The surface this binder covers is built from strands, loops and a short stretch of helix, where lysines, arginines and glutamates surround a few hydrophobic side chains. It belongs to the tRNA-binding domain of the phenylalanine--tRNA ligase beta subunit from Bifidobacterium longum.

Here is the target: SQVTGPIVVGYVVDATPEPQKNGKTINWCHVDCGDEWNETDEDGNKVPRGIICGAPNMKAGEKVVVTLPGAVLPGDFKIEPRKTYGHISNGMCASERELGLGDNHNGIILLRQYGFSEAEYE

And here is our starting binder, a nanobody of 116 residues: QVQLVESGGGLVQPRGSLRLSCAASGFTFNGYDMSWYRQAPGKEREMVSTIWPTGLTTNYSDSVKGRFTISRDNAKNTVYLHMNSLKPEDTAVYYCNADGEEGDPWGQGTQVTVSS

Here is the predicted structure of the unmutated complex.
């Protein structure tokens, strides 16, 4: 399957665990995707993107693959901002399966583990 | 209005199989993780399996790994749970849920009974 649209490497600046009523914990993350792809705050400054991530291997300080609004993943799945878990998530940290790169679905891609560069900034 | 309607439960022999379905409406289905939960008599509701919006990343509780398979069809707003090699301890009411949806909606669930 083909993957199109903006997919970039992001640096996880912080990841705040938010326990949920059902016993799950999700991370509310801010991911620095570079000035071209970062969000703009109310003062006009470029800031890391707010992204919800439920993957167990998410951790601040990691480099991850971020699929941004406008990206299309295998199965014609279009990435859009989503209001979920009380936040607006402006992207998705991807697993290998979501990018068609392998069958590893133990969590999201962490670049330190794989050494792969497909998601470098455009 | 958010609705979740589970179906496909029933009475089954040990080592049997069932396929549960959950029809969802009233929210943007493909924006949410979808999960199956179950609640046995006298026990707390527990998470069974989760599937990401893409349908490609899944997680399972240790008690069901290798026996249950979660899937979703975003065109039909439906999530499924294929249950194989069923055991009496799988007996429970099974619920689906859109994780992180503000209303925290729950349906009535579907009863699965595995004879002992």
């Amino acid at each position: 399957s083909q993957v199109t649209g903006p997919i970039v490497v992001g640096y996880v600046v912080d990841a705040t665990p938010e326990p949920q009523k059902n016993g799950k914990t999700i991370n509310w993350c801010h991911v620095d995707c570079g000035d071209e792809w970062n969000e703009t705050d109310e003062d006009g400054n470029k800031v890391p993107r707010g992204i919800i991530c439920g993957a167990p291997n998410m951790k601040a300080g990691e480099k991850v693959v971020v699929t941004l609004p406008g990206a299309v993943l295998p199965g014609d799945f279009k990435i859009e901002p989503r209001k979920t878990y009380g936040h607006i998530s402006n992207g998705m940290c991807a697993s290998e399966r979501e990018l068609g790169l392998g069958d590893n679905h133990n969590g999201i891609i962490l670049l330190r583990q794989y050494g792969f560069s497909e998601a470098e900034y455009e | 209005q958010v609705q979740l309607v589970e179906s496909g439960g029933g009475l089954v022999q040990p080592r049997g199989s069932l396929r549960l379905s959950c029809a969802a409406s009233g929210f943007t289905f493909n924006g949410y993780d979808m999960s199956w939960y179950r609640q046995a008599p006298g026990k707390e509701r527990e998470m069974v399996s989760t599937i990401w919006p893409t349908g490609l990343t899944t997680n399972y509780s240790d008690s069901v790994k290798g026996r249950f398979t979660i899937s979703r069809d975003n065109a039909k707003n439906t999530v499924y749970l294929h249950m194989n090699s069923l055991k009496p301890e799988d007996t429970a009411v099974y619920y689906c849920n859109a994780d992180g949806e503000e209303g925290d909606p729950w349906g009535q669930g579907t009863q699965v009974t595995v004879s002992s």

Nothing here comes from an experiment: the structures and the effects on binding are all computed. Residues are numbered sequentially along each chain, with no antibody scheme. At each step, a script mutates the best design so far, and we compare the two.

## Step 1: L56F/D99E

We begin with L56F/D99E, which is predicted to be neutral. In CDR2, Phe56 keeps the leucine's contacts with target Arg97 and Glu98 and adds His105. In CDR3, the longer Glu99 trades a salt bridge with target Lys24 for one with Lys21. The binder shifts, and gains and losses seem to cancel, so we keep the starting design.

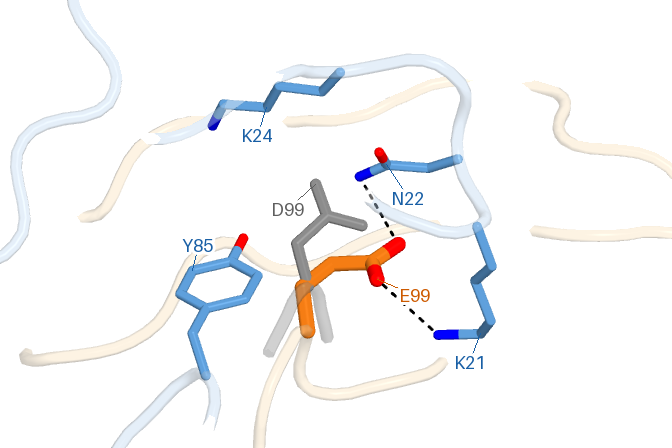
D99E beside target Lys21, Asn22, Lys24 and Tyr85, with the old side chain gray, the new one orange and target residues blue. Here and below, any dashes link polar atoms that lie close in one sampled model; some don't hold up in repeat predictions, and the text doesn't count them.

## Step 2: G31Y/Y32E

With G31Y/Y32E, in CDR1, predicted binding is improved. Gly31 hardly reaches target Arg82, whereas Tyr31 lies against Arg82 and Glu80 and hydrogen-bonds to both, to Arg82 through its own backbone. Glu32 exchanges the old tyrosine's bond to the target's Lys83 backbone for one to Thr84, and binder Glu102 loses its salt bridge to Lys83. The new ring plausibly outweighs that loss, though the mutations come together. We carry both forward.

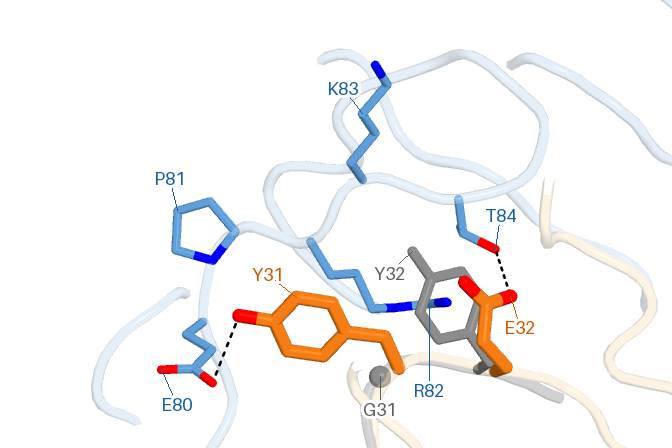
G31Y/Y32E along target residues Glu80 to Thr84.

## Step 3: N30S/T57Y/G103D

N30S/T57Y/G103D gives a predicted gain. Tyr57 gives up threonine's hydrogen bonds to target Ser95 and Glu98 to rest on Gly107, while the backbone of binder Leu56 gains a bond to target Arg97. Binder positions 30 and 103 make little contact before or after. The contacts offer no clear explanation, but all three mutations join the best design so far.

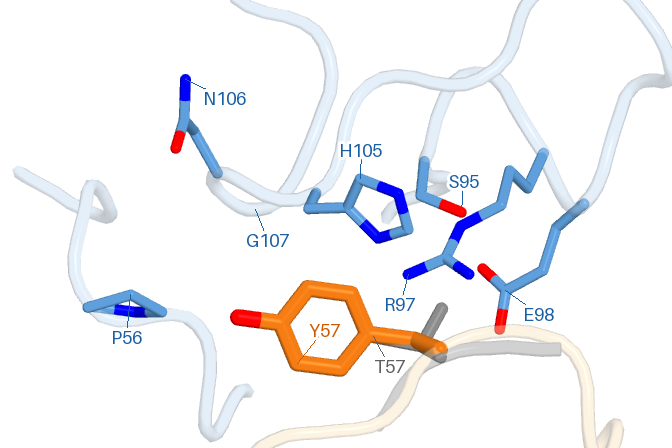
T57Y among target Ser95, Arg97, Glu98 and Gly107.

## Step 4: S30I/Y31N/P53S

For S30I/Y31N/P53S, the predicted effect is strongly negative. The binder cannot be placed reliably, so we can reason only from the old contacts: Tyr31 against target Glu80 and Arg82, and Pro53 against target Phe77. Replacing both rings with small polar groups may remove too much packing.

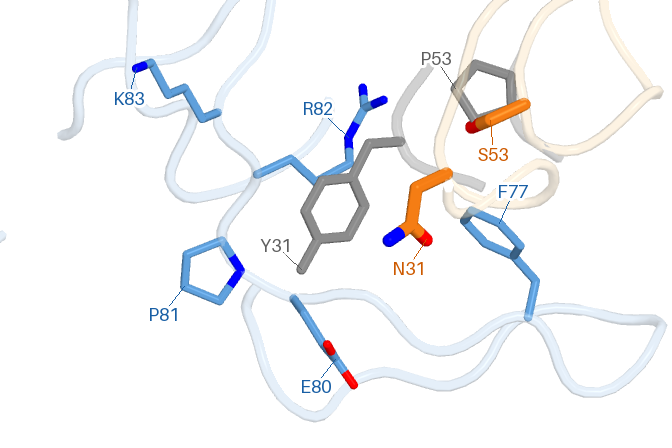
Y31N/P53S with target Phe77, Glu80 and Arg82.

## Step 5: Y31M/T54S/Y57W

The Y31M/T54S/Y57W variant is predicted to bind much more weakly. Met31 touches target Phe77 and Arg82 but has no hydroxyl to offer Glu80. Ser54 keeps the hydrogen bond to target Glu98 but, a methyl group short, loses Met92. Trp57 leaves target Gly107 to bond with the His105 backbone. Any of these could contribute.

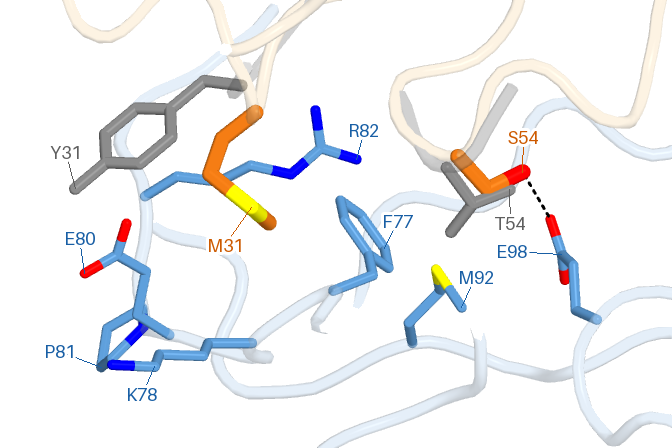
Y31M/T54S near target Phe77, Glu80, Arg82, Met92 and Glu98.

## Step 6: D33R/Y57F/D99M

D33R/Y57F/D99M brings a large predicted loss, with no trustworthy model of the complex. In the best design so far, binder Asp33 and Asp99 both form salt bridges with target Lys24. Removing both acids, and making one a positive residue, probably leaves that lysine in hostile surroundings.

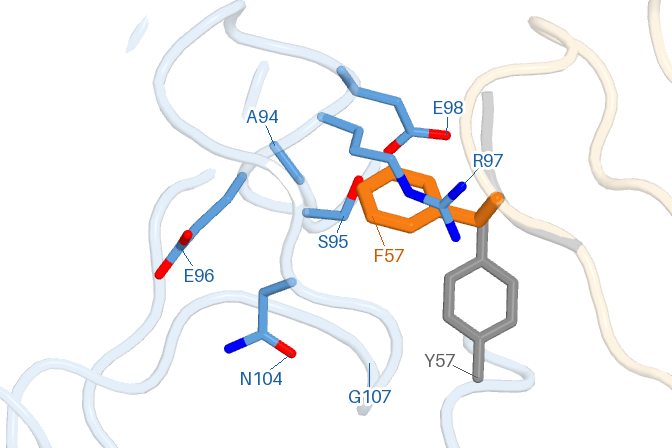
Y57F, laid onto the earlier design's pose, near target Ser95, Arg97, Glu98 and Gly107.

## Step 7: D33T/W52L

D33T/W52L is predicted to be highly deleterious, and again the binding arrangement is uncertain. Threonine cannot supply the charge that Asp33 presents to target Lys24. Leucine offers less surface than Trp52, which spans target Ala55, Glu98 and Ile108. We cannot tell which matters more.

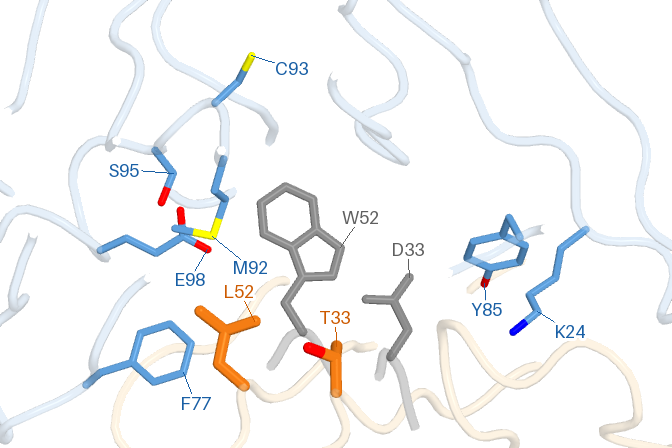
D33T/W52L with target Lys24, Tyr85, Met92 and Glu98.

## Step 8: Y57F/D99L

After Y57F/D99L, predicted binding is sharply reduced. Phe57 still meets target Gly107 and adds His105 and Asn106. Leu99 stays against target Tyr85 but loses aspartate's bonds to Asn22 and Lys24, and binder Tyr37 and Asp33 lose their bonds to those same residues. This unravelling of a polar network looks like the likelier cause.

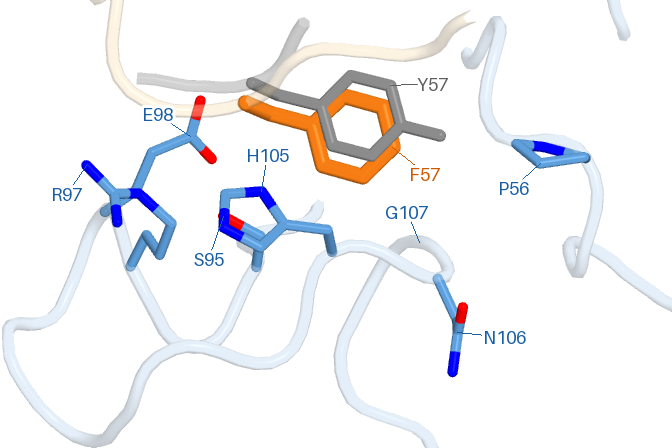
Y57F beside target His105, Asn106 and Gly107.

## Step 9: T54Y/L56T

The predicted effect of T54Y/L56T is strongly negative. Tyr54 reaches target Leu73 but loses Met92 and the hydrogen bond to Glu98, while Thr56 loses the backbone bond to target Arg97. Binder Trp52 also parts from target Glu98, and binder Pro53 from target Phe77, suggesting that a ring at 54 crowds its neighbours.

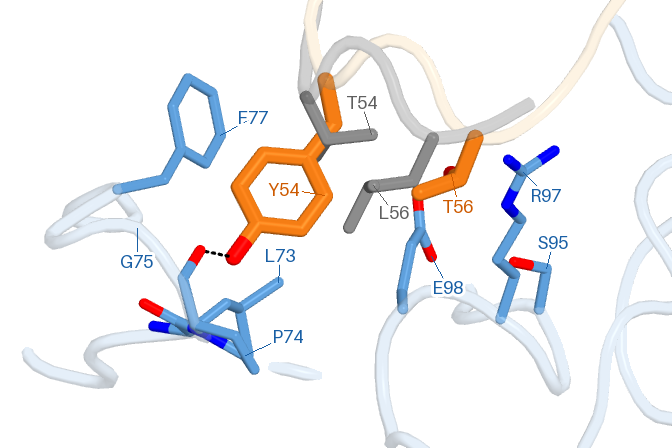
T54Y/L56T facing target Leu73, Phe77, Arg97 and Glu98.

## Step 10: Y31N/E32Y

With Y31N/E32Y, the design is predicted to bind more weakly. Tyr32 recovers its original contacts, and binder Glu102 regains its salt bridge to target Lys83. Asn31, however, holds target Arg82 without reaching Glu80. That points to the tyrosine at 31 as the useful half of step 2.

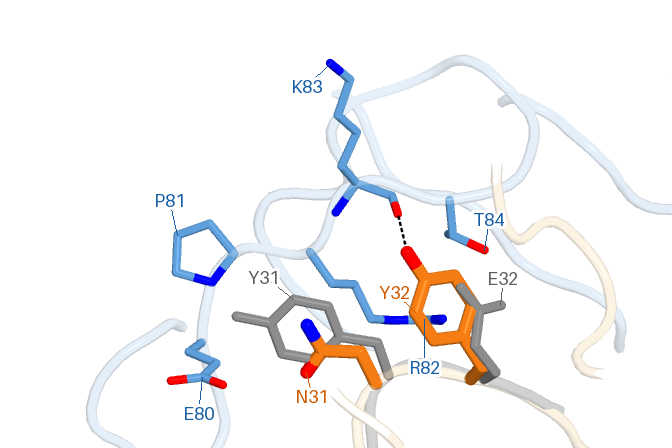
Y31N/E32Y alongside target Glu80, Arg82, Lys83 and Thr84.

## Step 11: E32H/Y57E

E32H/Y57E is predicted to be beneficial. His32 keeps the hydrogen bond to target Thr84 and adds packing there, and the salt bridge from binder Glu102 to target Lys83 returns. Glu57 leaves target Gly107 to hydrogen-bond with Ser95 and His105, lying against Ser95, Arg97 and Glu98. A carboxylate may suit those hydrogen-bond donors and the nearby arginine. Either mutation could be responsible, and both enter the best design so far.

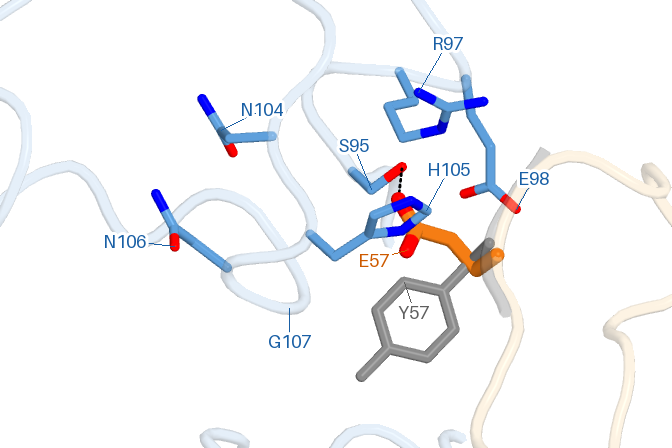
Y57E among target Ser95, Arg97, Glu98 and His105.

## Step 12: Y31V/T58R

Y31V/T58R produces a large predicted loss. Val31 contacts target Arg82 but falls short of Glu80. Where Thr58 only grazes target His105, Arg58 puts a positive charge near Arg97, so repulsion may compound the missing contact.

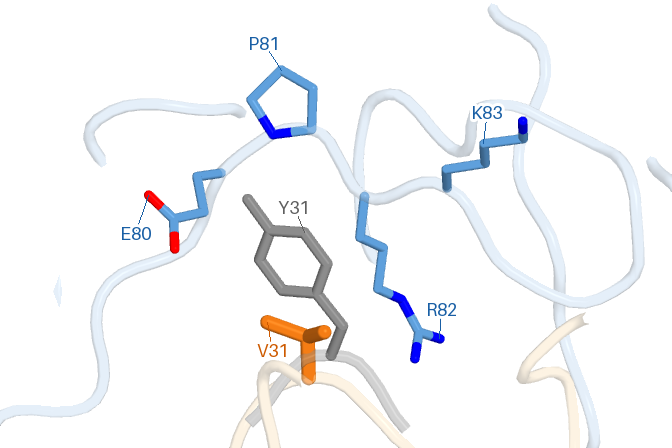
Y31V beside target Glu80 and Arg82.

## Step 13: Y31E/T58S

For Y31E/T58S, predicted binding is reduced. Glu31 likewise keeps target Arg82 and loses Glu80, an unlikely partner for another acid. Ser58 makes no lasting contact, but threonine has little there to lose, so suspicion falls on position 31.

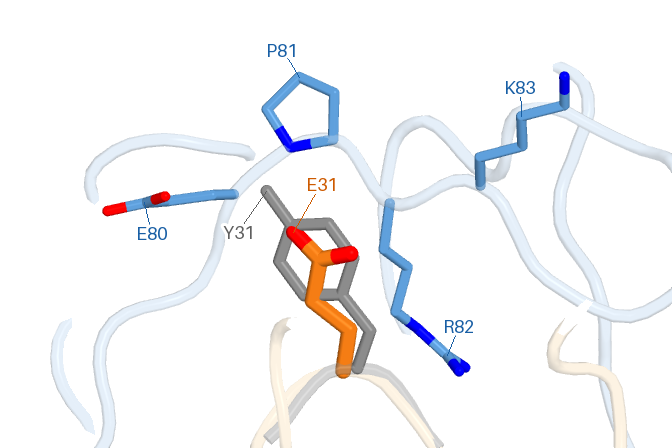
Y31E with target residues Glu80 to Lys83.

## Step 14: L56V/D99H/G100P

L56V/D99H/G100P is predicted to be strongly deleterious. Val56 preserves the leucine's contacts. His99 reaches target Gln20 and takes over Gly100's backbone bond to target Tyr85, which Pro100 does not make, but the salt bridge from 99 to target Lys24 is gone. New hydrogen bonds elsewhere apparently fail to compensate.

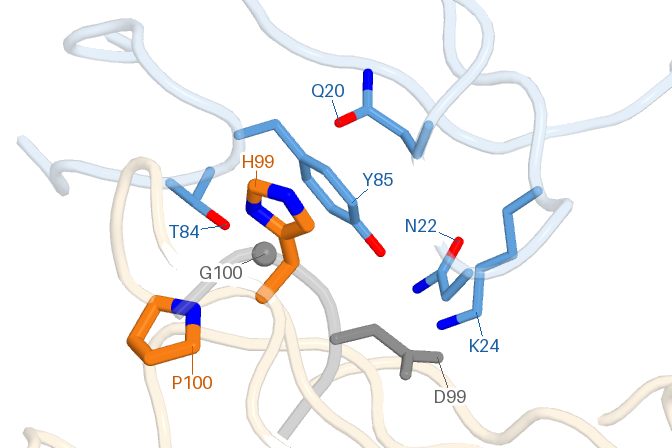
D99H/G100P near target Gln20, Asn22, Lys24 and Tyr85.

## Step 15: T50H/G100N

With T50H/G100N, the nanobody is predicted to bind far more weakly. His50 makes fuller contact with target Lys24 than threonine does, yet binder Asp33 loses its salt bridge to that lysine. Asn100 loses glycine's backbone bond to target Tyr85, and the CDR1 contacts with target Glu80 and Thr84 thin out. Added bulk at either site may disturb the fit.

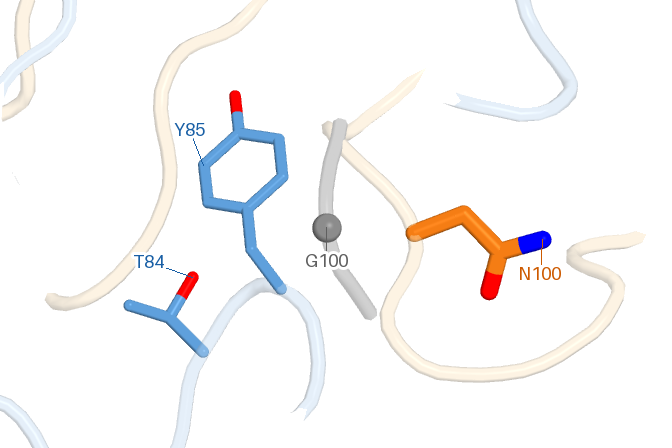
G100N next to target Thr84 and Tyr85.

## Step 16: T54V/G100S

T54V/G100S has a strongly negative predicted effect, and no dependable binding geometry emerges. Valine resembles Thr54 in shape but lacks the hydroxyl that bonds to target Glu98. Serine may restrict the backbone that lets Gly100 pair with target Tyr85. Both explanations remain conjecture.

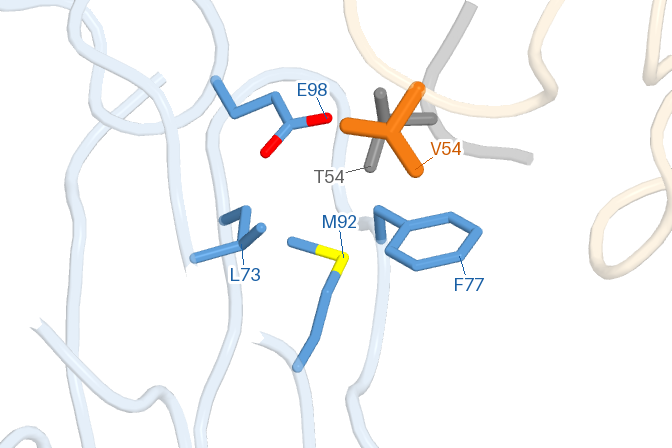
T54V amid target Leu73, Phe77, Met92 and Glu98.

## Step 17: Y31R/P53G/D99E

From Y31R/P53G/D99E we get a large predicted loss, with the binder's placement unresolved. The mutations alter the partners of target Glu80, Phe77 and Lys24 at once. Since D99E is part of a neutral pair in step 1, the missing rings of Tyr31 and Pro53 are the stronger suspects, although the background differs.

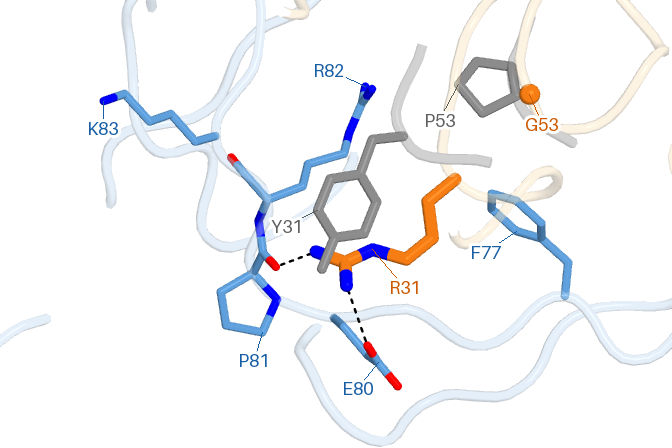
Y31R/P53G with target Phe77, Glu80 and Arg82.

## Step 18: Y31S/G100P

With Y31S/G100P, predicted binding is greatly reduced. Little Ser31 loses target Glu80 and only brushes Arg82 and Thr84. Pro100, rigid and without an amide hydrogen, loses the backbone bond to target Tyr85. Next door, binder Asp99 lets go of target Lys24, suggesting that the disturbance spreads along CDR3.

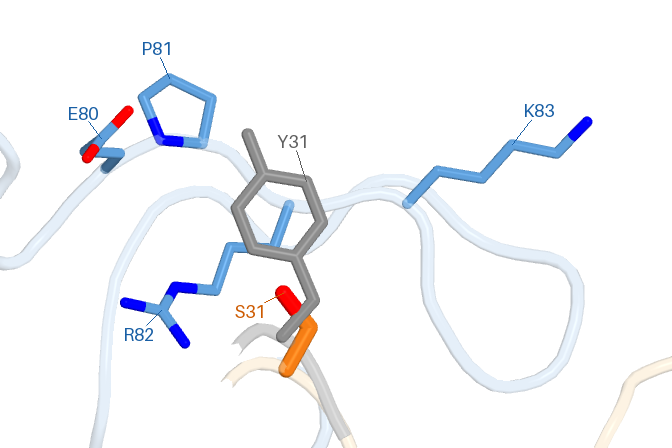
Y31S opposite target Glu80 and Arg82.

## Step 19: D33E/P53R

D33E/P53R is predicted to be highly deleterious. Glu33 retains aspartate's bonds to target Lys24 and Tyr85. Arg53 leaves target Phe77 for Met92, the Cys93 backbone and a salt bridge with Glu98. But the binder shifts: its Trp52 loses target Glu98 and Ile108, and its Tyr37 loses the bond to target Asn22. The new contacts seem to cost more than they return.

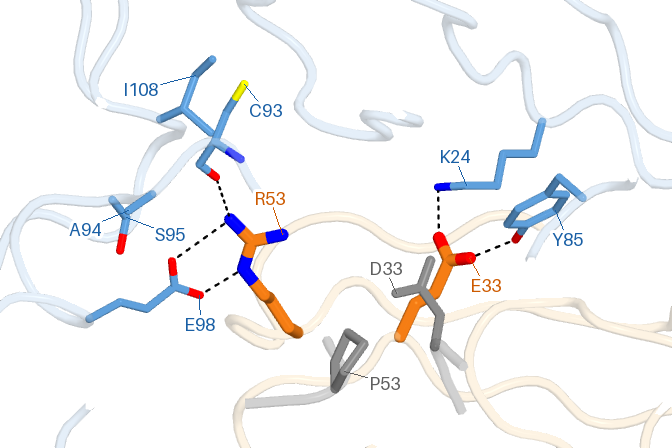
D33E/P53R with target Lys24, Tyr85, Cys93, Glu98 and Ile108.

## What this target wants

The best design overall comes from step 11. It carries N30S/G31Y/Y32H/T57E/G103D, has a confidently modelled interface, and is predicted to bind much more tightly than the start.

Here is its sequence: QVQLVESGGGLVQPRGSLRLSCAASGFTFSYHDMSWYRQAPGKEREMVSTIWPTGLETNYSDSVKGRFTISRDNAKNTVYLHMNSLKPEDTAVYYCNADGEEDDPWGQGTQVTVSS

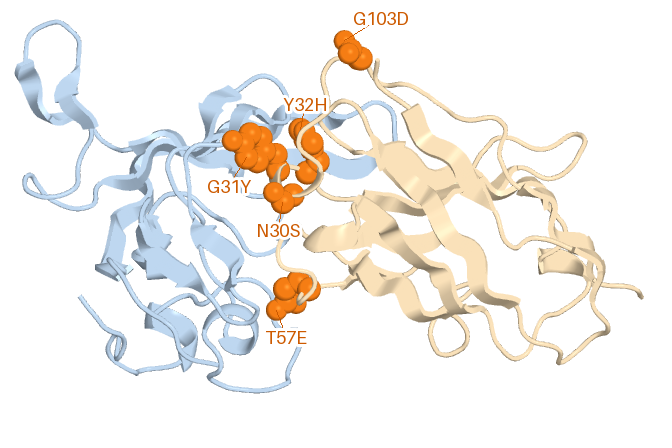
The whole final complex, target pale blue and binder pale orange, with side chains that differ from the start as orange spheres.

In CDR1, the predictions favor tyrosine at 31, long enough to lie along target Arg82 and hydrogen-bond to Glu80. They favor histidine at 32, against target Thr84, together with glutamate at 57 in CDR2, bonding to target Ser95 and His105. Elsewhere in CDR2, they favor a close fit: broad Trp52 over target Ala55 and Ile108, compact Pro53 on target Phe77, Thr54 offering a methyl to target Met92 and a hydroxyl to Glu98, and a hydrophobic residue at 56 against target Arg97.

The target's lysines call for acids: binder Asp33 and Asp99 for Lys24, Glu102 for Lys83, and Asp104 for Lys21. Binder Gly100 supplies a backbone bond to target Tyr85, and framework Tyr37 holds target Asn22.

Because the mutations come in groups, individual blame is an inference. Still, the predictions argue against stripping the acids around target Lys24, replacing binder Tyr31, Pro53 or Gly100, enlarging position 54, or placing a positive charge beside target Arg97. They favor adding contacts while leaving this core in place.